The target is a DUF2993 domain-containing protein from Streptomyces, or possibly one domain of it.

Its sequence is: MTLPFGRRLVRGWRAWALGAVLLLGLGAAADRSAAVWLQKSIAEAFQEAQDLPSAPDVSVRGFPVLTQMASGTLDRIDVKADHIPGQGVRPVPVTRLDARLDHVTRSSDSGAAHADSARATAFLSYADLGTALGVDIGPGRDGRVAARATLPLVGEATASARIVVASGNSLAFRDVRVGGDLPDRLKDVVSGALDREIPLDGIPGGLRLTRLTTTSEGLSAELSGKDVTFRPDDRA

The starting design is a helical minibinder of 82 residues: SFKESLKNEVRGIINKLGDLLKKAGTDADEIVNQFPNEVEEFKEAHKQFEEKIANLEDDDPEEYMEAEELAVKMWVLLKLLQ

Folding the sequences together gives this model.
Amino acid sequence: MTLPFGRRLVRGWRAWALGAVLLLGLGAAADRSAAVWLQKSIAEAFQEAQDLPSAPDVSVRGFPVLTQMASGTLDRIDVKADHIPGQGVRPVPVTRLDARLDHVTRSSDSGAAHADSARATAFLSYADLGTALGVDIGPGRDGRVAARATLPLVGEATASARIVVASGNSLAFRDVRVGGDLPDRLKDVVSGALDREIPLDGIPGGLRLTRLTTTSEGLSAELSGKDVTFRPDDRA
Amino acid sequence: SFKESLKNEVRGIINKLGDLLKKAGTDADEIVNQFPNEVEEFKEAHKQFEEKIANLEDDDPEEYMEAEELAVKMWVLLKLLQ
């Protein structure tokens, strides 16, 4: 790793002004090149650790990046990833992830990353969710999520509900309505089985689900927290 | 053959859960720890289903309906575990 360049200032006043501009420009260009390299290295490491089909878009914020690298703490990292596949105990792919990590350090022993604070938005499209679960999922009326499936030997079943944030990083279904070709006894079975909180899998320690928004195209989950640890090798 | 069709559908559900846990490998305990109530309810429903199917006589419509209810419950729980 190269040390910051020390350049002598030129003594003539017009030559000094030109030299100062060139020195600042070269210093900024070197720092930008290091930032680009670091962003690419982080993106490739994340892609390999999470088995992504393509590298995520990583931005290292703040200037200079070289001093951040020397101190071992990055001021801010922004990550954008698309189509994160379900792995291990995370069976449903995330259509889009946008994350912001502040004051990031990394342990050389475990490969774990630590952030002083983090915020994230995870978006799951109805199409991706439906493909993963094998049911038709779409928007319902009044901010509901609607699902349709064919149950073997029974026929078509429909359900709709409001999905809300519950305690402990979990989701709950509210105002569940079950319909379709089902007899009322089977509608009651489906409704009863949905009367529970569903804990979310794979949330890094320190992050909390703060908001869930139903849109016309999918679900948007907002998370935030302090003293967050990310374990890319563990991925669980 | 409704009885046999229902048994086959439940077997398919059980096989899908087994595949889910096998794919998780050493992480299968994490699924059970994160979804303990759902896994226990699934196991209880399966136990009751096997008891009803084993004792099922051909002209007992209430027992068929109860077995069907257990199968649907298992199907929903499987979807929630996915």

The site on the target is a largely hydrophobic surface that includes V135, L151, L153, L186 and V189, with positive charges at R185 and R196. The binder meets it mainly through helix 4. All statements about binding here rest on scoring the interfaces of computed structures, with nothing measured. Each step mutates the best design so far.

Binder E69, in helix 4, forms a salt bridge with target R185 and lies against L186 and V189. What does E69Q do?

Predicted affinity decreases, so E69 stays. Of those partners, glutamine keeps only V189. Since it is nearly the same size as glutamate, the missing charge is the likely cause.

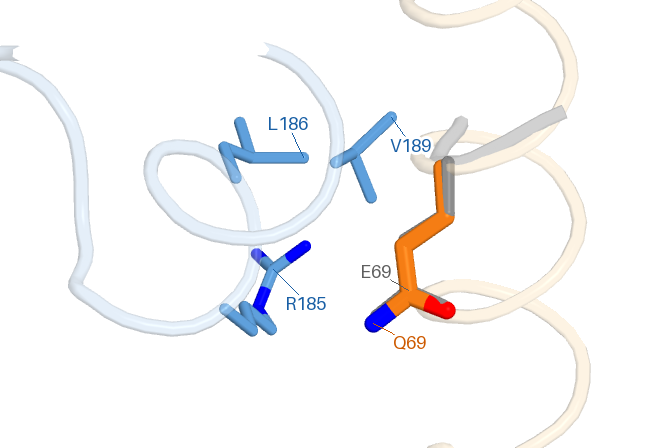
E69Q beside target R185, L186 and V189, with the old side chain gray, the new one orange and target residues blue. In every panel, a dashed line is a polar contact in that particular model; some don't hold up in repeat predictions, and the text doesn't count them.

Binder S5 touches target L153, M65 contacts R185 and makes a backbone hydrogen bond to it, and L77 grazes R196. What follows from S5Y, M65S and L77Y together?

Predicted affinity decreases sharply, and the set is discarded. The binder cannot be placed reliably, leaving no contacts to show which mutation is responsible.

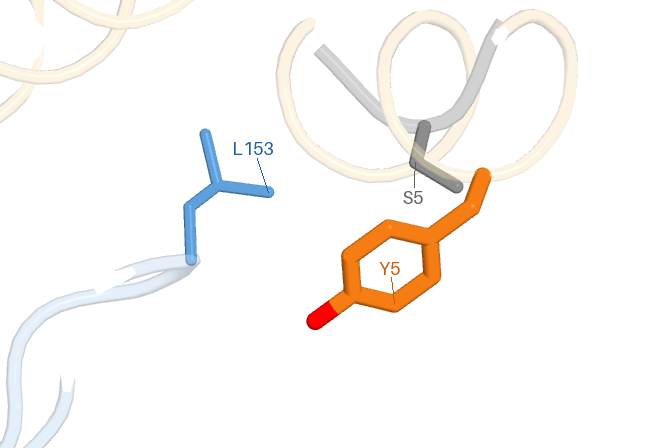
S5Y with target L153.

Binder F35, in a loop, rests on target P199, while E69 pairs with R185. How does the design fare with F35L and E69D?

Its predicted affinity decreases, and neither is kept. L35 has no stable partner, and D69 retains the salt bridge but loses target L186. Glutamate's reach may matter as well as its charge, though the two mutations are not separated.

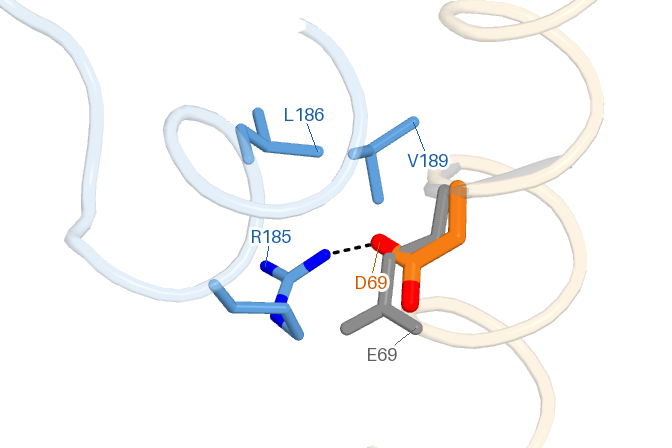
E69D with target R185, L186 and V189.

In helix 1, binder F2 leans on target L153. What is the effect of F2V?

Predicted affinity holds about steady, and F2 remains. The smaller valine makes no lasting contact, suggesting that the ring contributes little in this pose.

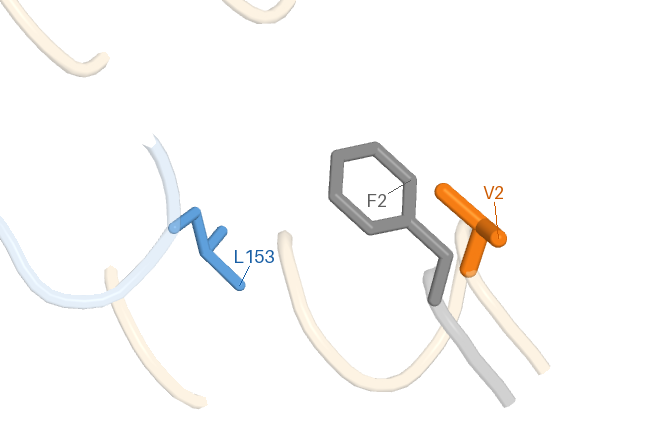
F2V with target L153.

Binder loop residue E38 forms a salt bridge with target R196, and V72 in helix 4 sits among target L151, L186 and V189. What happens with E38L and V72L?

A large decrease in predicted affinity rules the pair out, and no reliable pose emerges. Leucine may crowd the space around position 72, or the lost charge at 38 may be costly, but this step cannot say which.

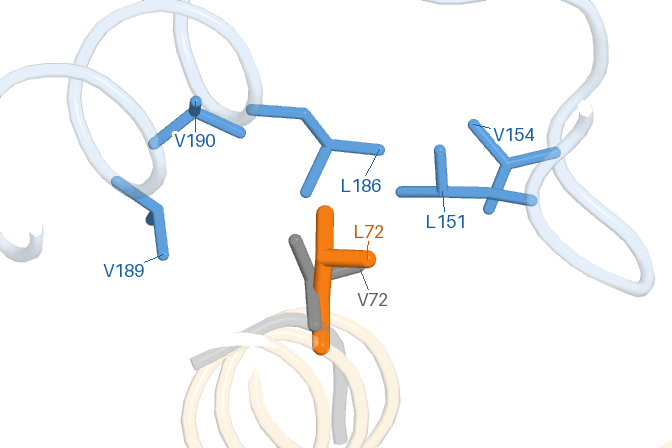
V72L, overlaid on the earlier design's pose, with target L151, V154, L186, V189 and V190.

Binder E38 pairs with target R196, L77 brushes that same arginine, and L80 reaches F173, L194 and I198. What comes of E38D, L77W and L80V?

Predicted affinity decreases, and all three are dropped. D38 keeps the salt bridge and W77 lies against target A193 and R196, but V80 reaches only I198. Reduced hydrophobic packing at the end of helix 4 is a plausible cause.

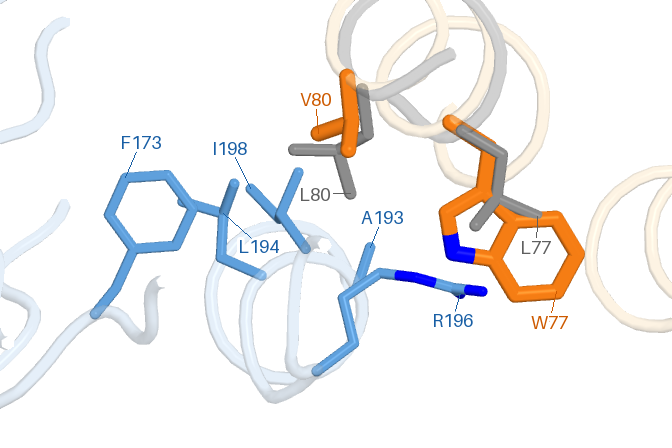
L80V and L77W with target F173, A193, L194, R196 and I198.

In helix 2, binder E30 touches target V89, and Q34 skims P199 and D201. What if E30F and Q34Y are combined with E38D, at the salt bridge to R196?

There is little change in predicted affinity, and none is adopted. Both rings only graze the target, while D38 still pairs with R196. This hints that E38D was not the main problem in the previous step.

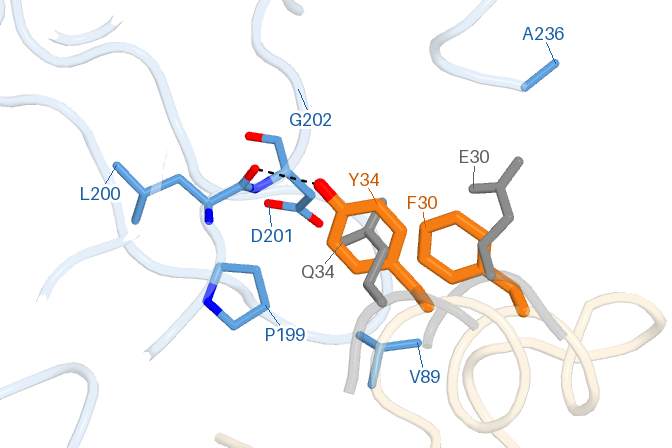
Q34Y and E30F with nearby target residues, including V89, P199 and D201.

The ring of binder F35 lies on target P199. How does F35K compare?

Predicted affinity is about the same, so the mutation is left behind. Lysine only brushes target I198, P199 and D201, which suggests that the ring is dispensable and points toward E69D in the earlier pairing with F35L.

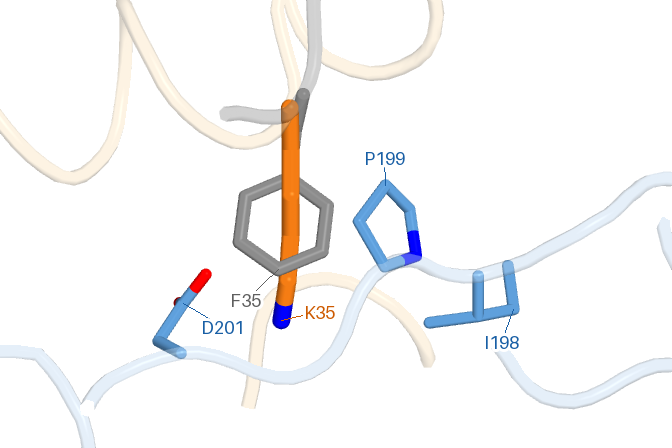
F35K with target I198, P199 and D201.

Binder E30 meets target V89 from helix 2. What does E30P bring?

It leaves predicted affinity essentially unchanged and is not retained. Proline has no consistent target contact, so this position appears peripheral, even tolerating a residue that often disturbs helices.

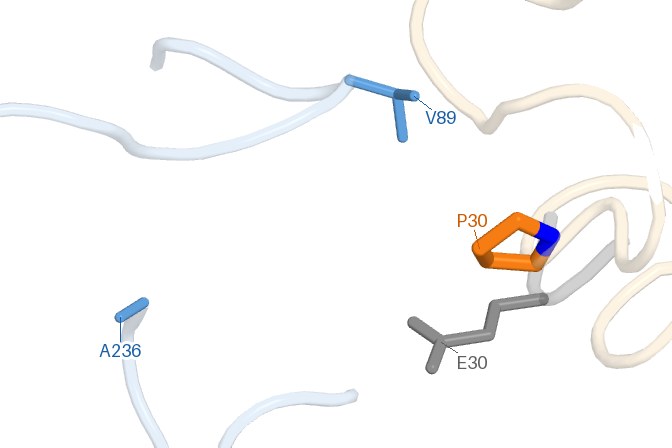
E30P with target V89 and A236.

Binder E68, like its helix 4 neighbor E69, forms a salt bridge with target R185. What is the result of E68L?

Predicted affinity increases, making this the best design so far. L68 settles against target V154 and L186, while binder E62 takes up a salt bridge with R185 and E69 adds packing there. The binder probably gains by covering hydrophobic surface while other glutamates satisfy the arginine.

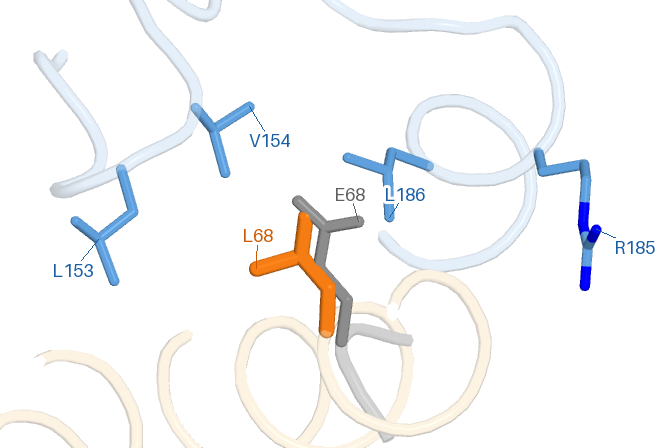
E68L with target L153, V154, R185 and L186.

Neither binder K3 in helix 1 nor A71 in helix 4 has a regular target contact. What do K3R and A71T do?

Predicted affinity hardly moves, and the pair is set aside. R3 remains free of the target, and T71 touches P152. Gains around target P152 and L153 may be offset by lost packing at L186, V190 and I198.

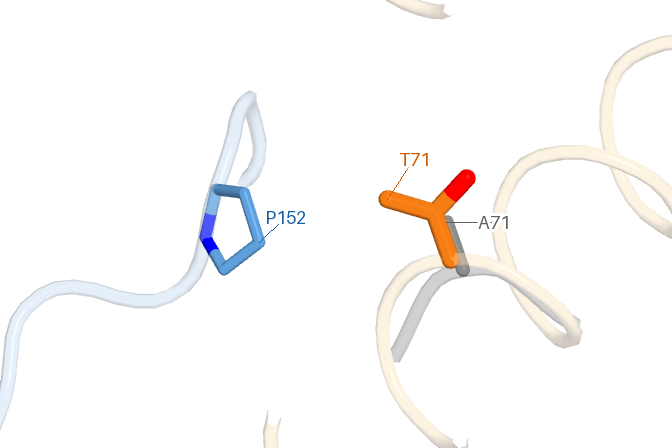
A71T with target P152.

Binder F35 now contacts target R90 and P199, while E63 and A71 in helix 4 have no steady partners. How do F35G, E63L and A71T fare?

Together they increase predicted affinity, and all three are carried forward. G35 and L63 make no stable target contact, T71 again meets P152, and binder E38 gains a salt bridge with target R90. Glycine may let the loop adjust, but no single mutation can be credited.

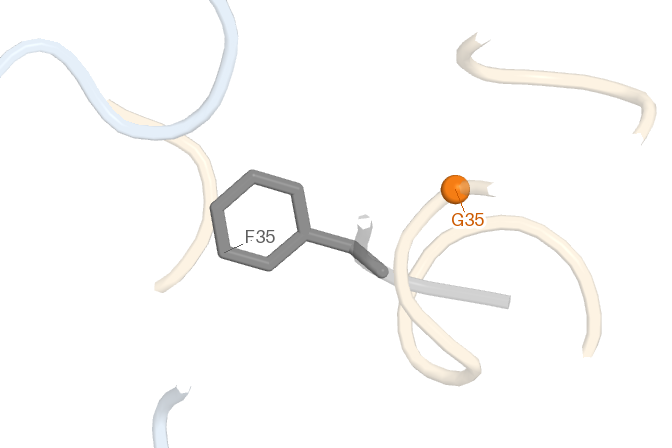
F35G, with the earlier binder overlaid on the variant's pose and no target residue near enough to draw.

Binder E9 lies against target P152 and L153. K79 hydrogen-bonds to the backbone of target L133 and touches V135, and the terminal Q82 lightly contacts the region around R90 and A132. What follows from E9I, K79N and Q82D?

Predicted affinity decreases steeply, and the set is rejected. D82 gains a salt bridge with target R90, but I9 has no steady contact and the shorter N79 loses the hydrogen bond. Binder F2 now meets target R196, I198 and P199. Losing the K79 anchor may contribute, although it is not tested alone.

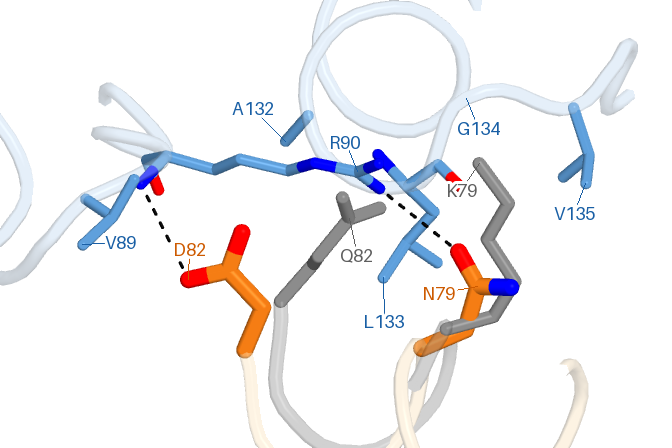
Q82D and K79N with target V89, R90, A132, L133, G134 and V135.

Binder loop residue D27 has no lasting contact, whereas E69 pairs with target R185 and packs against it, L186 and V189. What happens with D27E and E69A?

The result is a decrease in predicted affinity, so neither stays. E27 just grazes target G88, and A69 touches only R185, without a salt bridge. Along with E69Q and E69D, this suggests that position 69 needs both charge and length.

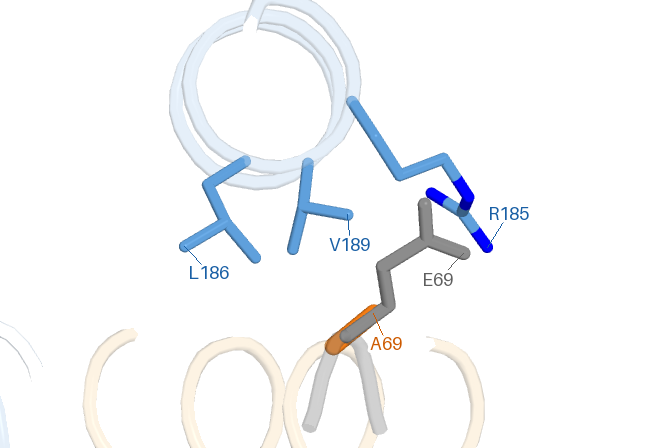
E69A with target R185, L186 and V189.

On helix 4, binder V76 touches target A193, and K79 engages V135 and the backbone of L133. What is the effect of V76W and K79Y?

Predicted affinity decreases greatly, and both are discarded. W76 contacts target A193 and L194 and hydrogen-bonds to the A193 backbone, while Y79 touches L133 without the old hydrogen bond. The binder shifts, perhaps because the two bulky rings do not fit the previous arrangement.

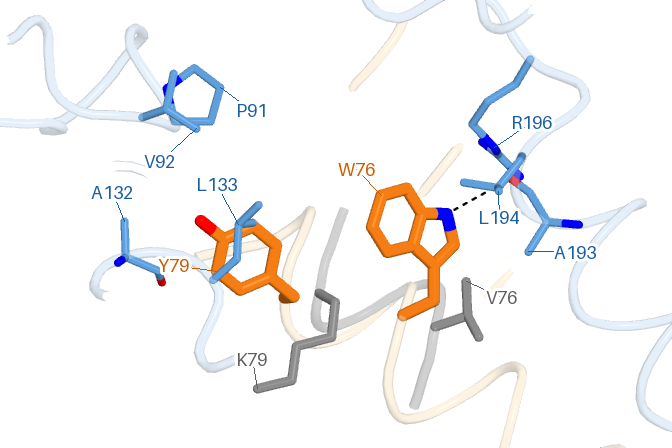
K79Y and V76W with nearby target residues, including L133, A193 and L194.

Binder E41 in helix 3 pairs with target R196, M65 lies on R185 and L186, and K79 bonds to the L133 backbone. What about E41D, M65Y and K79M?

Predicted affinity stays roughly level, and the best design so far stands. D41 keeps the salt bridge, Y65 rests on target R185, and M79 packs against L133. The lysine's hydrogen bond thus seems replaceable, and a long, flexible side chain may be what position 79 needs.

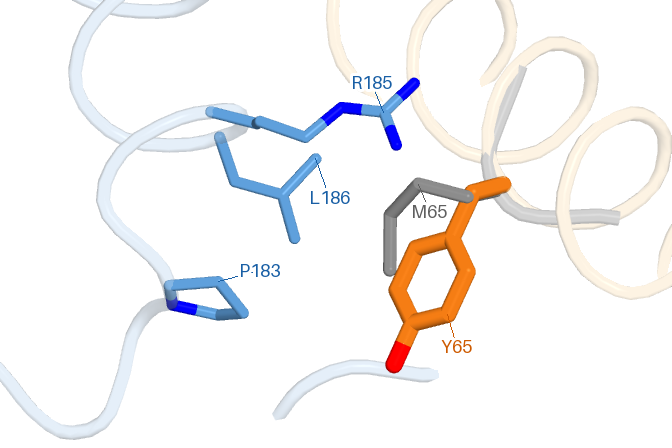
M65Y with target P183, R185 and L186.

Binder L68 now sits against target L153, V154 and L186. What does L68R do?

It decreases predicted affinity, so leucine remains. Of those contacts, arginine keeps only L186. A positive charge probably suits this hydrophobic patch poorly, particularly with target R185 nearby.

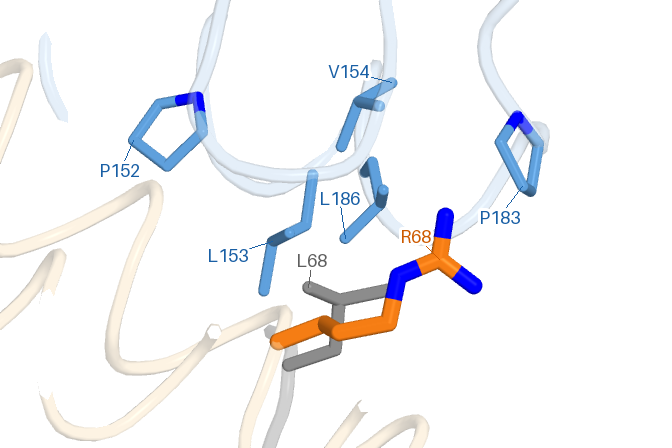
L68R with target P152, L153, V154, P183 and L186.

Binder S5 in helix 1 touches target L153, and K52 in helix 3 has no regular target contact. How do S5E and K52V turn out?

Predicted affinity increases, and both are kept. Neither new residue contacts the target steadily, but the pose shifts: helix 1 leaves target P152 and L153, and binder F2 meets R196, I198 and P199. The same F2 contacts accompanied the steep decrease with E9I, K79N and Q82D, so they do not by themselves explain the gain.

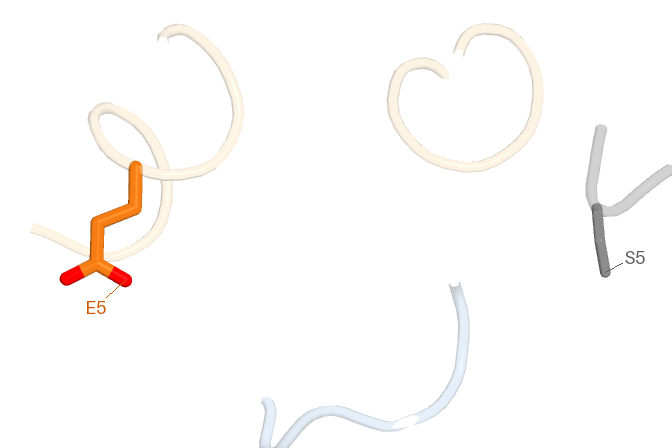
S5E, with the earlier binder overlaid on the variant's pose and no target residue near enough to draw.

The best design overall carries S5E, F35G, K52V, E63L, E68L and A71T, and its predicted affinity is far above that of the start.

Its sequence is: SFKEELKNEVRGIINKLGDLLKKAGTDADEIVNQGPNEVEEFKEAHKQFEEVIANLEDDDPELYMEALELTVKMWVLLKLLQ

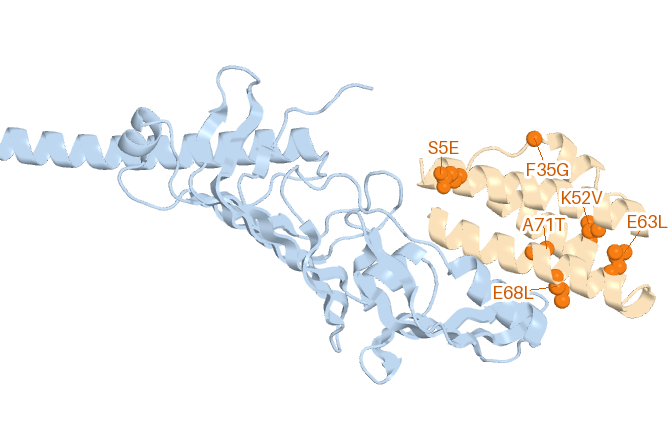
The whole final complex, with the target pale blue, the binder pale orange and side chains that differ from the start as orange spheres.

The predictions favor an interface carried by binder helix 4, with a hydrophobic face at its center. In the confidently modelled final complex, binder L68 covers target L153 and L186, V72 meets L151 and L186, W75 lies on V135, A149 and L151, and V76 meets V190, A193 and L194. Leucine at 68 is the only gain traced to a single mutation. Next door, position 69 favors glutamate, which both pairs with target R185 and reaches the hydrophobic surface beside it, with binder E62 supplying another salt bridge. Position 79 appears to suit a long, flexible residue such as lysine or methionine, while positions 30 and 35 are permissive.

The predictions disfavor a charge at binder position 68 and a shorter or neutral residue at 69. More tentatively, since these mutations came in groups, they argue against enlarging V72 or V76, shrinking L80, removing the charge at 38, or placing asparagine or tyrosine at 79.